Nanobody mutations at the NapD interface

A proline set within a strand marks this site on NapD, a protein from Planctomycetaceae. Valines and other small residues lie around it, with histidines and glutamates nearby. The structures described here are computed, and every change in binding is a prediction rather than a measurement.

Target sequence: MNISSMVITLVNDVAENSFVEESLAQIPCVEVGHRHGSKIPIVLEAEDEFDSREWFQRIAQLPGVLKVEVAFVSFEDLNPVTSQEVEPQE

Starting nanobody: EVQLVESGGGLVQPGGSLRLSCAASGFTISYSAMAWFRQAPGKEREGVSGINTFLESTYYADSVKGRFTISSDNAKNTVYLQMNSLRPEDTAVYYCARVNAGRIKELREEDIDYWGKGTLVTVSS

In silico complex, binder last:
């Protein structure tokens, strides 16, 4: 099991970014935190590293998402890794 | 080495208050889901409250809602449980725990990877 704490940064256009939170809430392995301006903290609970990368890419490609930054990653049998930044593809 | 050290337990009269503390070491609580469990004599250990500071989310068992408040101080790497309006049925050993799961909407023992040693709370006249 792979647990990732991430920060979602939204684009500034309100019409473009207005459905991101609803889209995130539809993802069963994602817990959505309290939004702060253009930033939404989430936790992704993936089956493994490959599943985590696949979900990461899908979230980064959601309409209205500017970027996704990984704050922390925890592996079930490994020590936590430090934060990293991944830009969404447009 | 991960360690969880509880403190603040003791004897209190019904209607009283206690504040439990859980000092964590070996990891930062900033990116962990943390919880309090309790075990009353002759009963199974049950989830009481949980917190994920990163998400700013909390969970409370129905039996403690409105009376207990979970909080954290990330600078001190410490989780707290403020217990108000205590009742005799709150008598238990209280355990701090680290949750190895992203969700805290349901506290299950199988999701816990580290336990504290516990602190006894007795609510009695």
């Amino acid at each position: 099991m792979n647990i990732s704490s991430m920060v979602i940064t939204l684009v500034n256009d309100v019409a473009e970014n207005s459905f991101v939170e609803e889209s995130l809430a539809q993802i069963p392995c994602v817990e959505v935190g309290h939004r702060h301006g253009s930033k939404i903290p989430i936790v992704l609970e993936a089956e493994d590293e490959f599943d985590s990368r696949e979900w990461f890419q899908r979230i980064a490609q959601l309409p209205g998402v500017l970027k996704v930054e990984v704050a922390f990653v925890s592996f079930e049998d490994l020590n936590p890794v430090t934060s990293q930044e991944v830009e969404p593809q447009e | 080495e991960v360690q969880l050290v509880e403190s603040g337990g003791g004897l209190v009269q019904p209607g009283g208050s206690l504040r439990l503390s859980c000092a964590a070491s070996g990891f930062t609580i900033s990116y962990s889901a943390m919880a309090w469990f309790r075990q009353a004599p002759g009963k199974e250990r049950e989830g009481v409250s949980g917190i994920n500071t990163f998400l700013e989310s909390t969970y409370y068992a129905d039996s403690v809602k409105g009376r207990f408040t979970i909080s954290s101080d990330n600078a001190k790497n410490t989780v707290y449980l403020q217990m108000n309006s205590l009742r005799p049925e709150d008598t238990a050993v209280y355990y701090c725990a680290r949750v190895n799961a992203g969700r805290i909407k349901e506290l299950r023992e199988e999701d816990i990877d580290y336990w504290g040693k516990g602190t006894l709370v007795t609510v009695s006249s």

Numbering runs sequentially along each chain. In the starting model, CDR2 residues F54 and L55 both rest against the proline, target P41, while binder E56 meets target H34 and H36. CDR1 places Y31 on target A71 and F72, and CDR3 reaches target E31 and E45. Each variant is compared with the baseline, meaning the best design so far.

1. Y114R is computed to be about neutral, and the baseline stays. Neither tyrosine nor arginine keeps a lasting contact with the target from this CDR3 position, which probably explains the indifference.

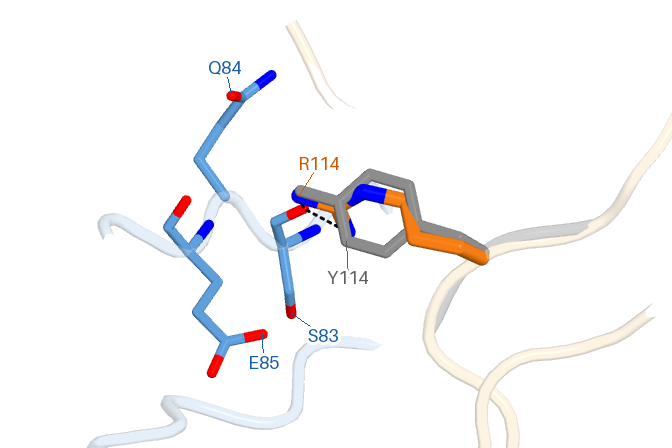
Y114R overlaid near target S83, Q84 and E85, with the old side chain gray, the new one orange and target residues blue. These views use one predicted model apiece and draw its polar contacts as dashes; some don't hold up in repeat predictions, and the text doesn't count them.

2. G102H is computed to be strongly unfavorable. The CDR3 glycine hydrogen-bonds through its backbone to target E45, whereas the histidine variant cannot be placed reliably. A bulky ring may not fit where the loop runs so close to the target.

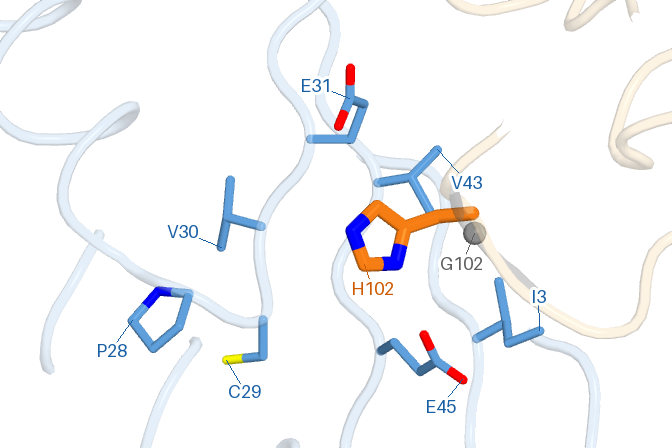
G102H with target C29, E31, V43 and E45.

3. For E56G/N100P, the computed effect is very unfavorable. Binder E56 lies against target H34 and hydrogen-bonds to H36, while binder N100 only grazes target M1, I3 and E76. The variant's pose is uncertain, and either the missing glutamate or a proline constraint on CDR3 could be responsible.

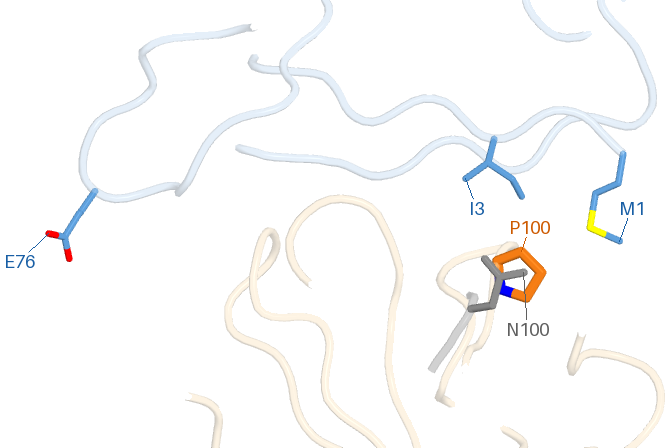
N100P beside target M1, I3 and E76.

4. F54W is computed to be unfavorable. The phenylalanine nestles among target S5, M6, V7, P41 and A71. No dependable pose emerges with tryptophan, whose double ring may be too large for this patch.

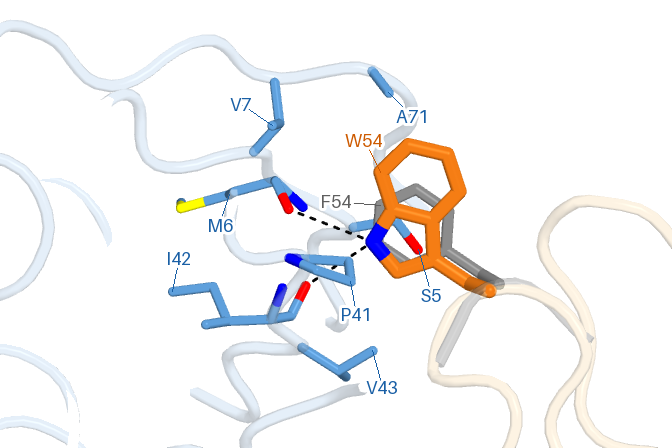
F54W among target S5, M6, V7, P41 and A71.

5. N100Y/G102A is computed to be strongly favorable and becomes the baseline. Where asparagine made glancing contact, Y100 lies against target M1, I3, S74, F75 and E76, hydrogen-bonding to the backbone of M1, S74, F75 and E76. Binder A102 keeps the backbone bond to target E45 and adds contact with V43, and binder R103 gains a salt bridge to target E31. Tyrosine seems well suited to joining the target's N-terminus and the stretch around S74, but the mutations arrive together and neither can take sole credit.

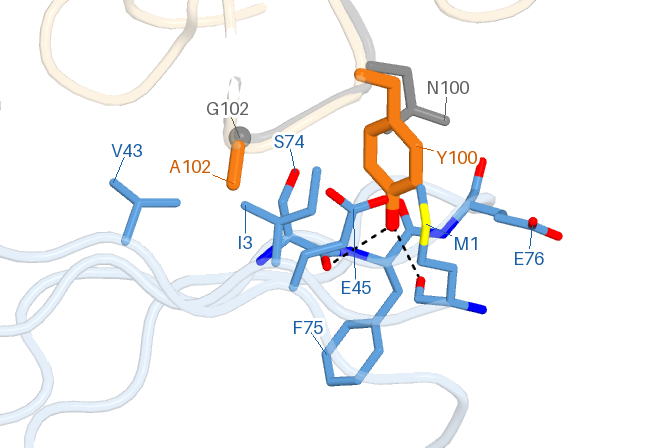
N100Y/G102A with target M1, I3, V43, E45 and S74 to E76.

6. With Y31F, the computed change is unfavorable. Either ring contacts target A71 and F72, so local packing does not explain the value of the hydroxyl. Elsewhere, binder R103 loses its salt bridge to target E31.

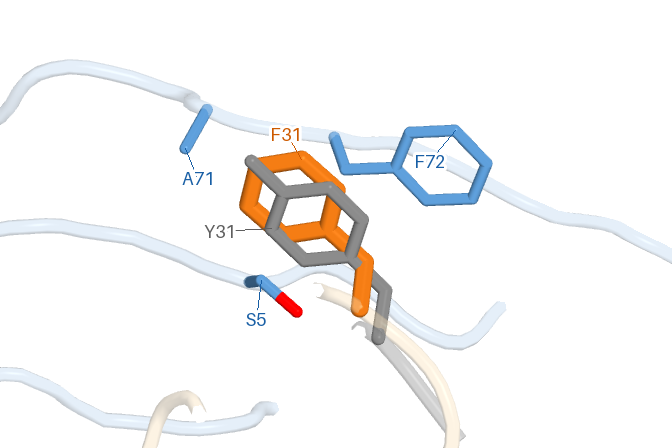
Y31F next to target S5, A71 and F72.

7. E56T is computed to be highly unfavorable. The glutamate's contacts with target H34 and H36 give way to an uncertain pose. Threonine, short and uncharged, probably cannot reproduce the hydrogen bond to H36.

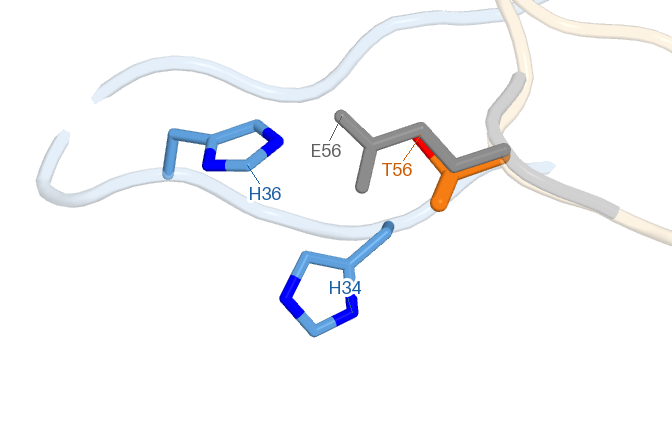
E56T overlaid on the earlier pose, with target H34 and H36.

8. R103S/Y114R is computed to be favorable, and both mutations carry forward. Binder R103 forms a salt bridge with target E31 and hydrogen-bonds to the backbone of P28 and V30, whereas S103 merely brushes E31. Binder position 114 loses a faint touch on target L78, and Y100 loses its bond to the target F75 backbone. These losses do not explain the gain. The earlier neutrality of Y114R points tentatively to the serine.

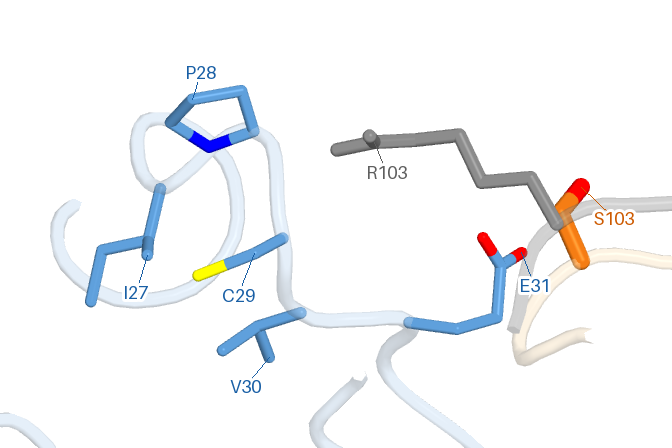
R103S alongside target I27 to E31.

9. The pair E56H/K105T is computed to be strongly unfavorable. It replaces both the glutamate that bonds to target H36 and the lysine that pairs with target E31, leaving no trustworthy pose. Either polar contact could matter, and their effects cannot be separated here.

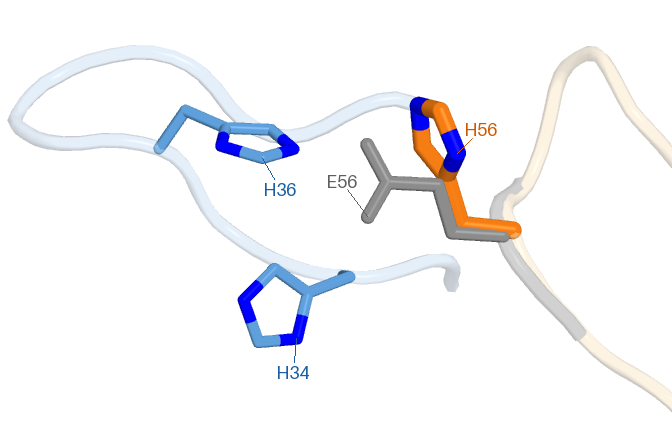
E56H overlaid on the earlier pose, near target H34 and H36.

10. F54P/Y100P has a very unfavorable computed effect. One lost ring covered the patch around target P41, and the other spanned target M1, I3 and S74 to E76. The variant has no well-defined placement, plausibly because proline offers much less surface and restricts each loop's backbone.

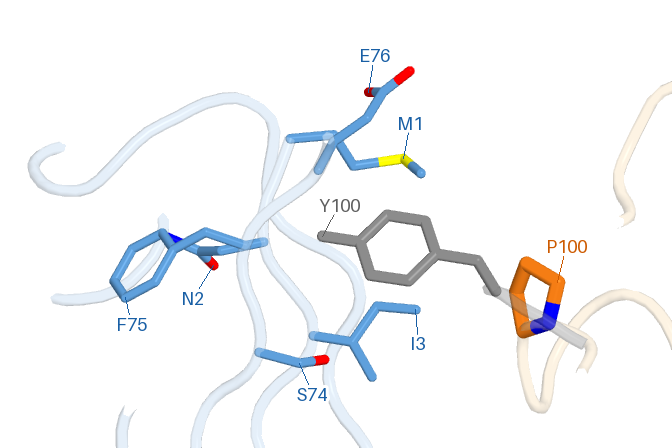
Y100P overlaid on the earlier pose, with target M1 to I3 and S74 to E76.

11. T53I/Y100T is computed to be strongly unfavorable. Binder position 53 makes no persistent contact before or after. T100 only skims target M1 and I3, without the tyrosine's backbone hydrogen bonds or its reach to S74, F75 and E76. That loss is the likelier cause, although T53I is not tested alone.

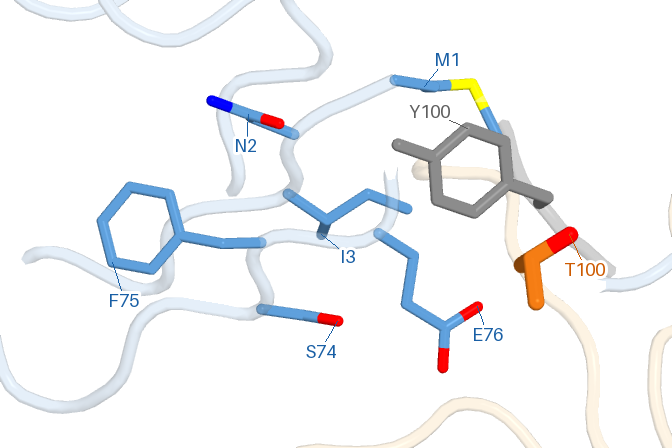
Y100T with target M1, I3, S74, F75 and E76.

12. For A102Q, the computed outcome is unfavorable. Glutamine keeps the contact with target V43 and the backbone bond to E45, adds packing against C29, E31 and E45, and hydrogen-bonds to the P28 backbone. Binder R98 also gains contact with target P80. The extra contacts do not account for the result, though together with G102H it suggests that a small residue suits this spot.

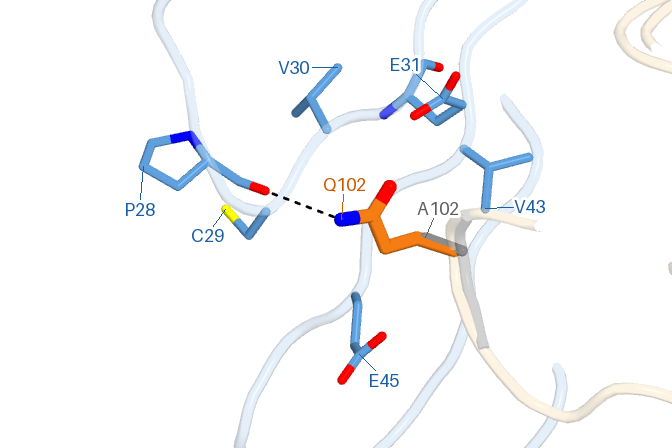
A102Q among target P28, C29, E31, V43 and E45.

13. N52D/L55F is computed to be highly unfavorable. In the baseline, N52 hardly reaches target V43, while L55 fits against target E31, G33, P41, I42 and V43 and shares a backbone hydrogen bond with H34. The variant's placement is unresolved. Crowding by the ring or added negative charge facing an acidic site could each contribute.

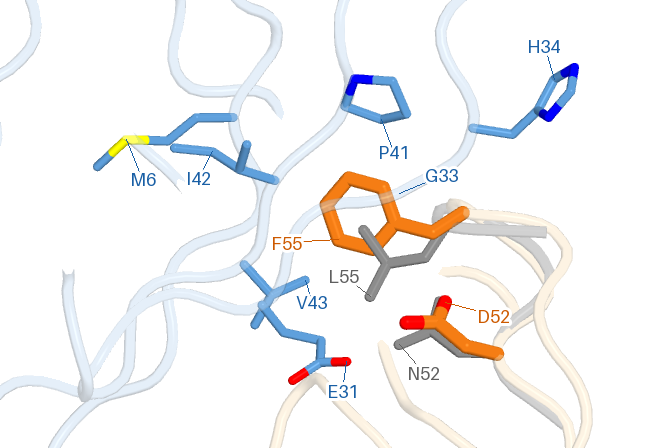
N52D/L55F overlaid on the earlier pose, with target E31, H34, P41 and V43.

14. With E56Y/S103F, the computed result is strongly unfavorable. Aromatic rings replace the glutamate at target H34 and H36 and the serine that grazes target E31, and no reliable pose results. Given E56T, losing the glutamate may be enough, so the effect of S103F remains open.

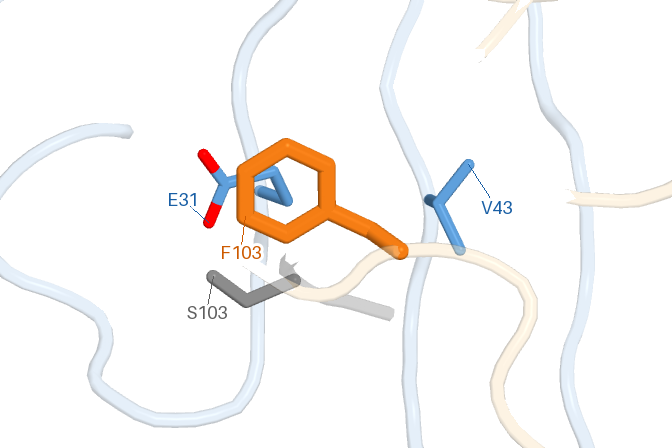
S103F overlaid on the earlier pose, beside target E31 and V43.

15. Y31L/E56D is computed to be very unfavorable. Binder L31 still meets target F72 but loses A71, and binder D56 stays against target H34 but loses the hydrogen bond to H36. Aspartate retains the charge, so that bond appears to need glutamate's length. Both losses may contribute.

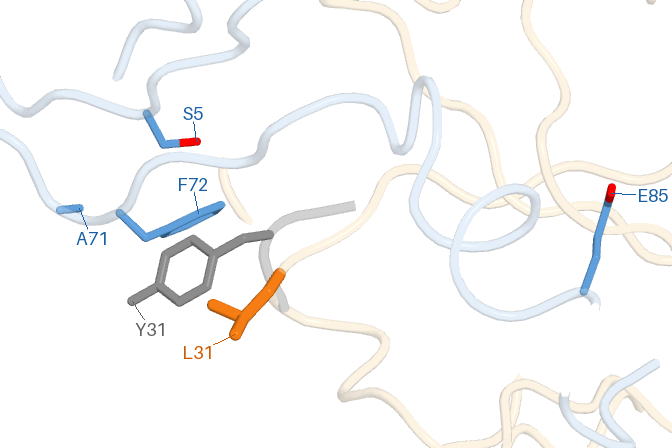
Y31L near target S5, A71 and F72.

16. F54L/E56D has a strongly unfavorable computed effect. It removes the ring that contacts target S5 to V7, P41, V43 and A71 and shortens the acid that reaches H36. The pose is uncertain, so blaming reduced coverage and reach is only an inference.

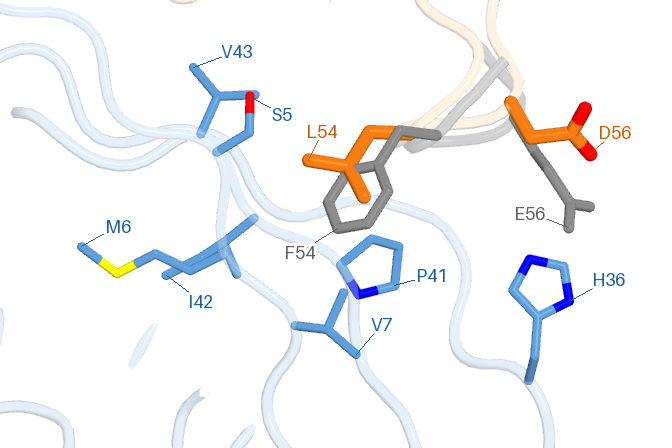
F54L/E56D with target S5 to V7, H36, P41 and V43.

17. F54Y is computed to be unfavorable. Tyrosine keeps contact with target S5, P41, V43 and A71 and hydrogen-bonds to the M6 backbone, but gives up packing against M6 and V7. The new bond apparently does not repay that loss and the cost of taking a hydroxyl out of water.

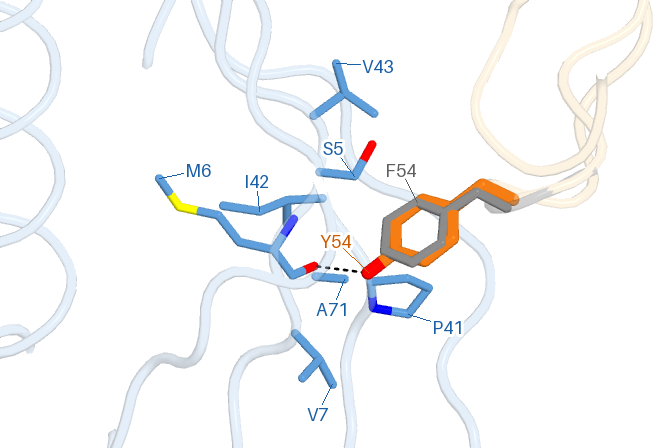
F54Y among target S5, M6, V7, P41 and A71.

18. L55F on its own is computed to be strongly unfavorable. Leucine sits between target E31 and G33 and the P41 to V43 strand, while the phenylalanine variant finds no convincing pose. A rigid ring may crowd this space and disturb the backbone bond to target H34. This mutation could by itself explain variant 13.

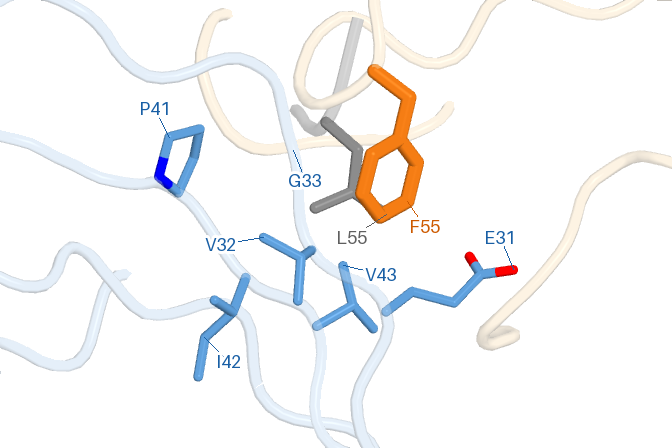
L55F with target E31 to G33 and P41 to V43.

19. N52R is computed to be favorable and joins the baseline. Arginine lies against target V43, which asparagine scarcely reached, and binder A102 shifts its packing from V43 to target E45. The longer side chain probably covers the valine better. Its charge may also suit the acidic surroundings, although no salt bridge appears.

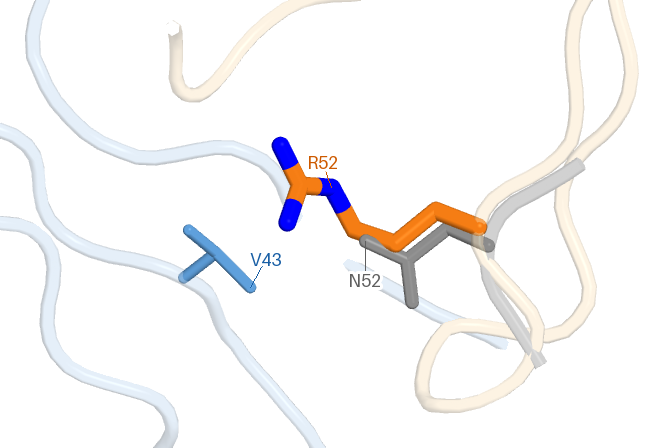
N52R beside target V43.

The best design overall carries N52R/N100Y/G102A/R103S/Y114R. Relative to the start it is computed to be strongly favorable, and its interface is predicted with confidence.

Final nanobody: EVQLVESGGGLVQPGGSLRLSCAASGFTISYSAMAWFRQAPGKEREGVSGIRTFLESTYYADSVKGRFTISSDNAKNTVYLQMNSLRPEDTAVYYCARVYAASIKELREEDIDRWGKGTLVTVSS

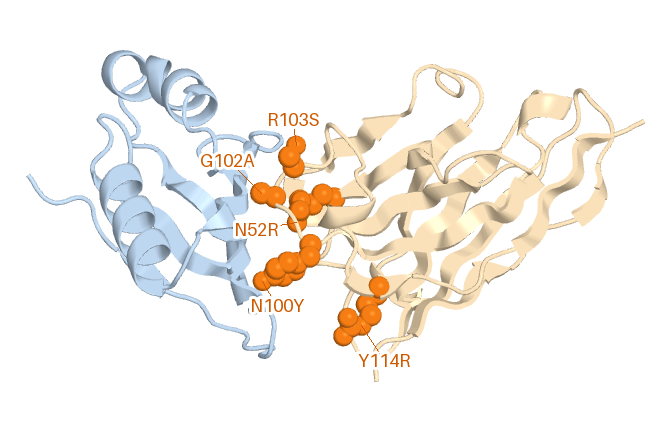
The final complex, with the target pale blue, the binder pale orange and side chains that differ from the start as orange spheres.

The predictions favor a closely fitted CDR2: phenylalanine at 54 on the patch around target P41, leucine at 55 beside it, and glutamate at 56 reaching target H36. Arginine at 52 adds cover over target V43, and tyrosine at binder position 31 is preferred against target A71 and F72.

In CDR3, they favor tyrosine at 100, bonding to the target backbone at M1, S74 and E76, along with small residues at 102 and 103. Binder K105 retains a salt bridge to target E31, though its contribution is never isolated, and position 114 appears to matter little. The changes to avoid are extra bulk at 54, 55 or 102, a hydroxyl at 54, and replacement of E56 or either interface tyrosine. On this target, more contacts do not necessarily mean better predicted binding.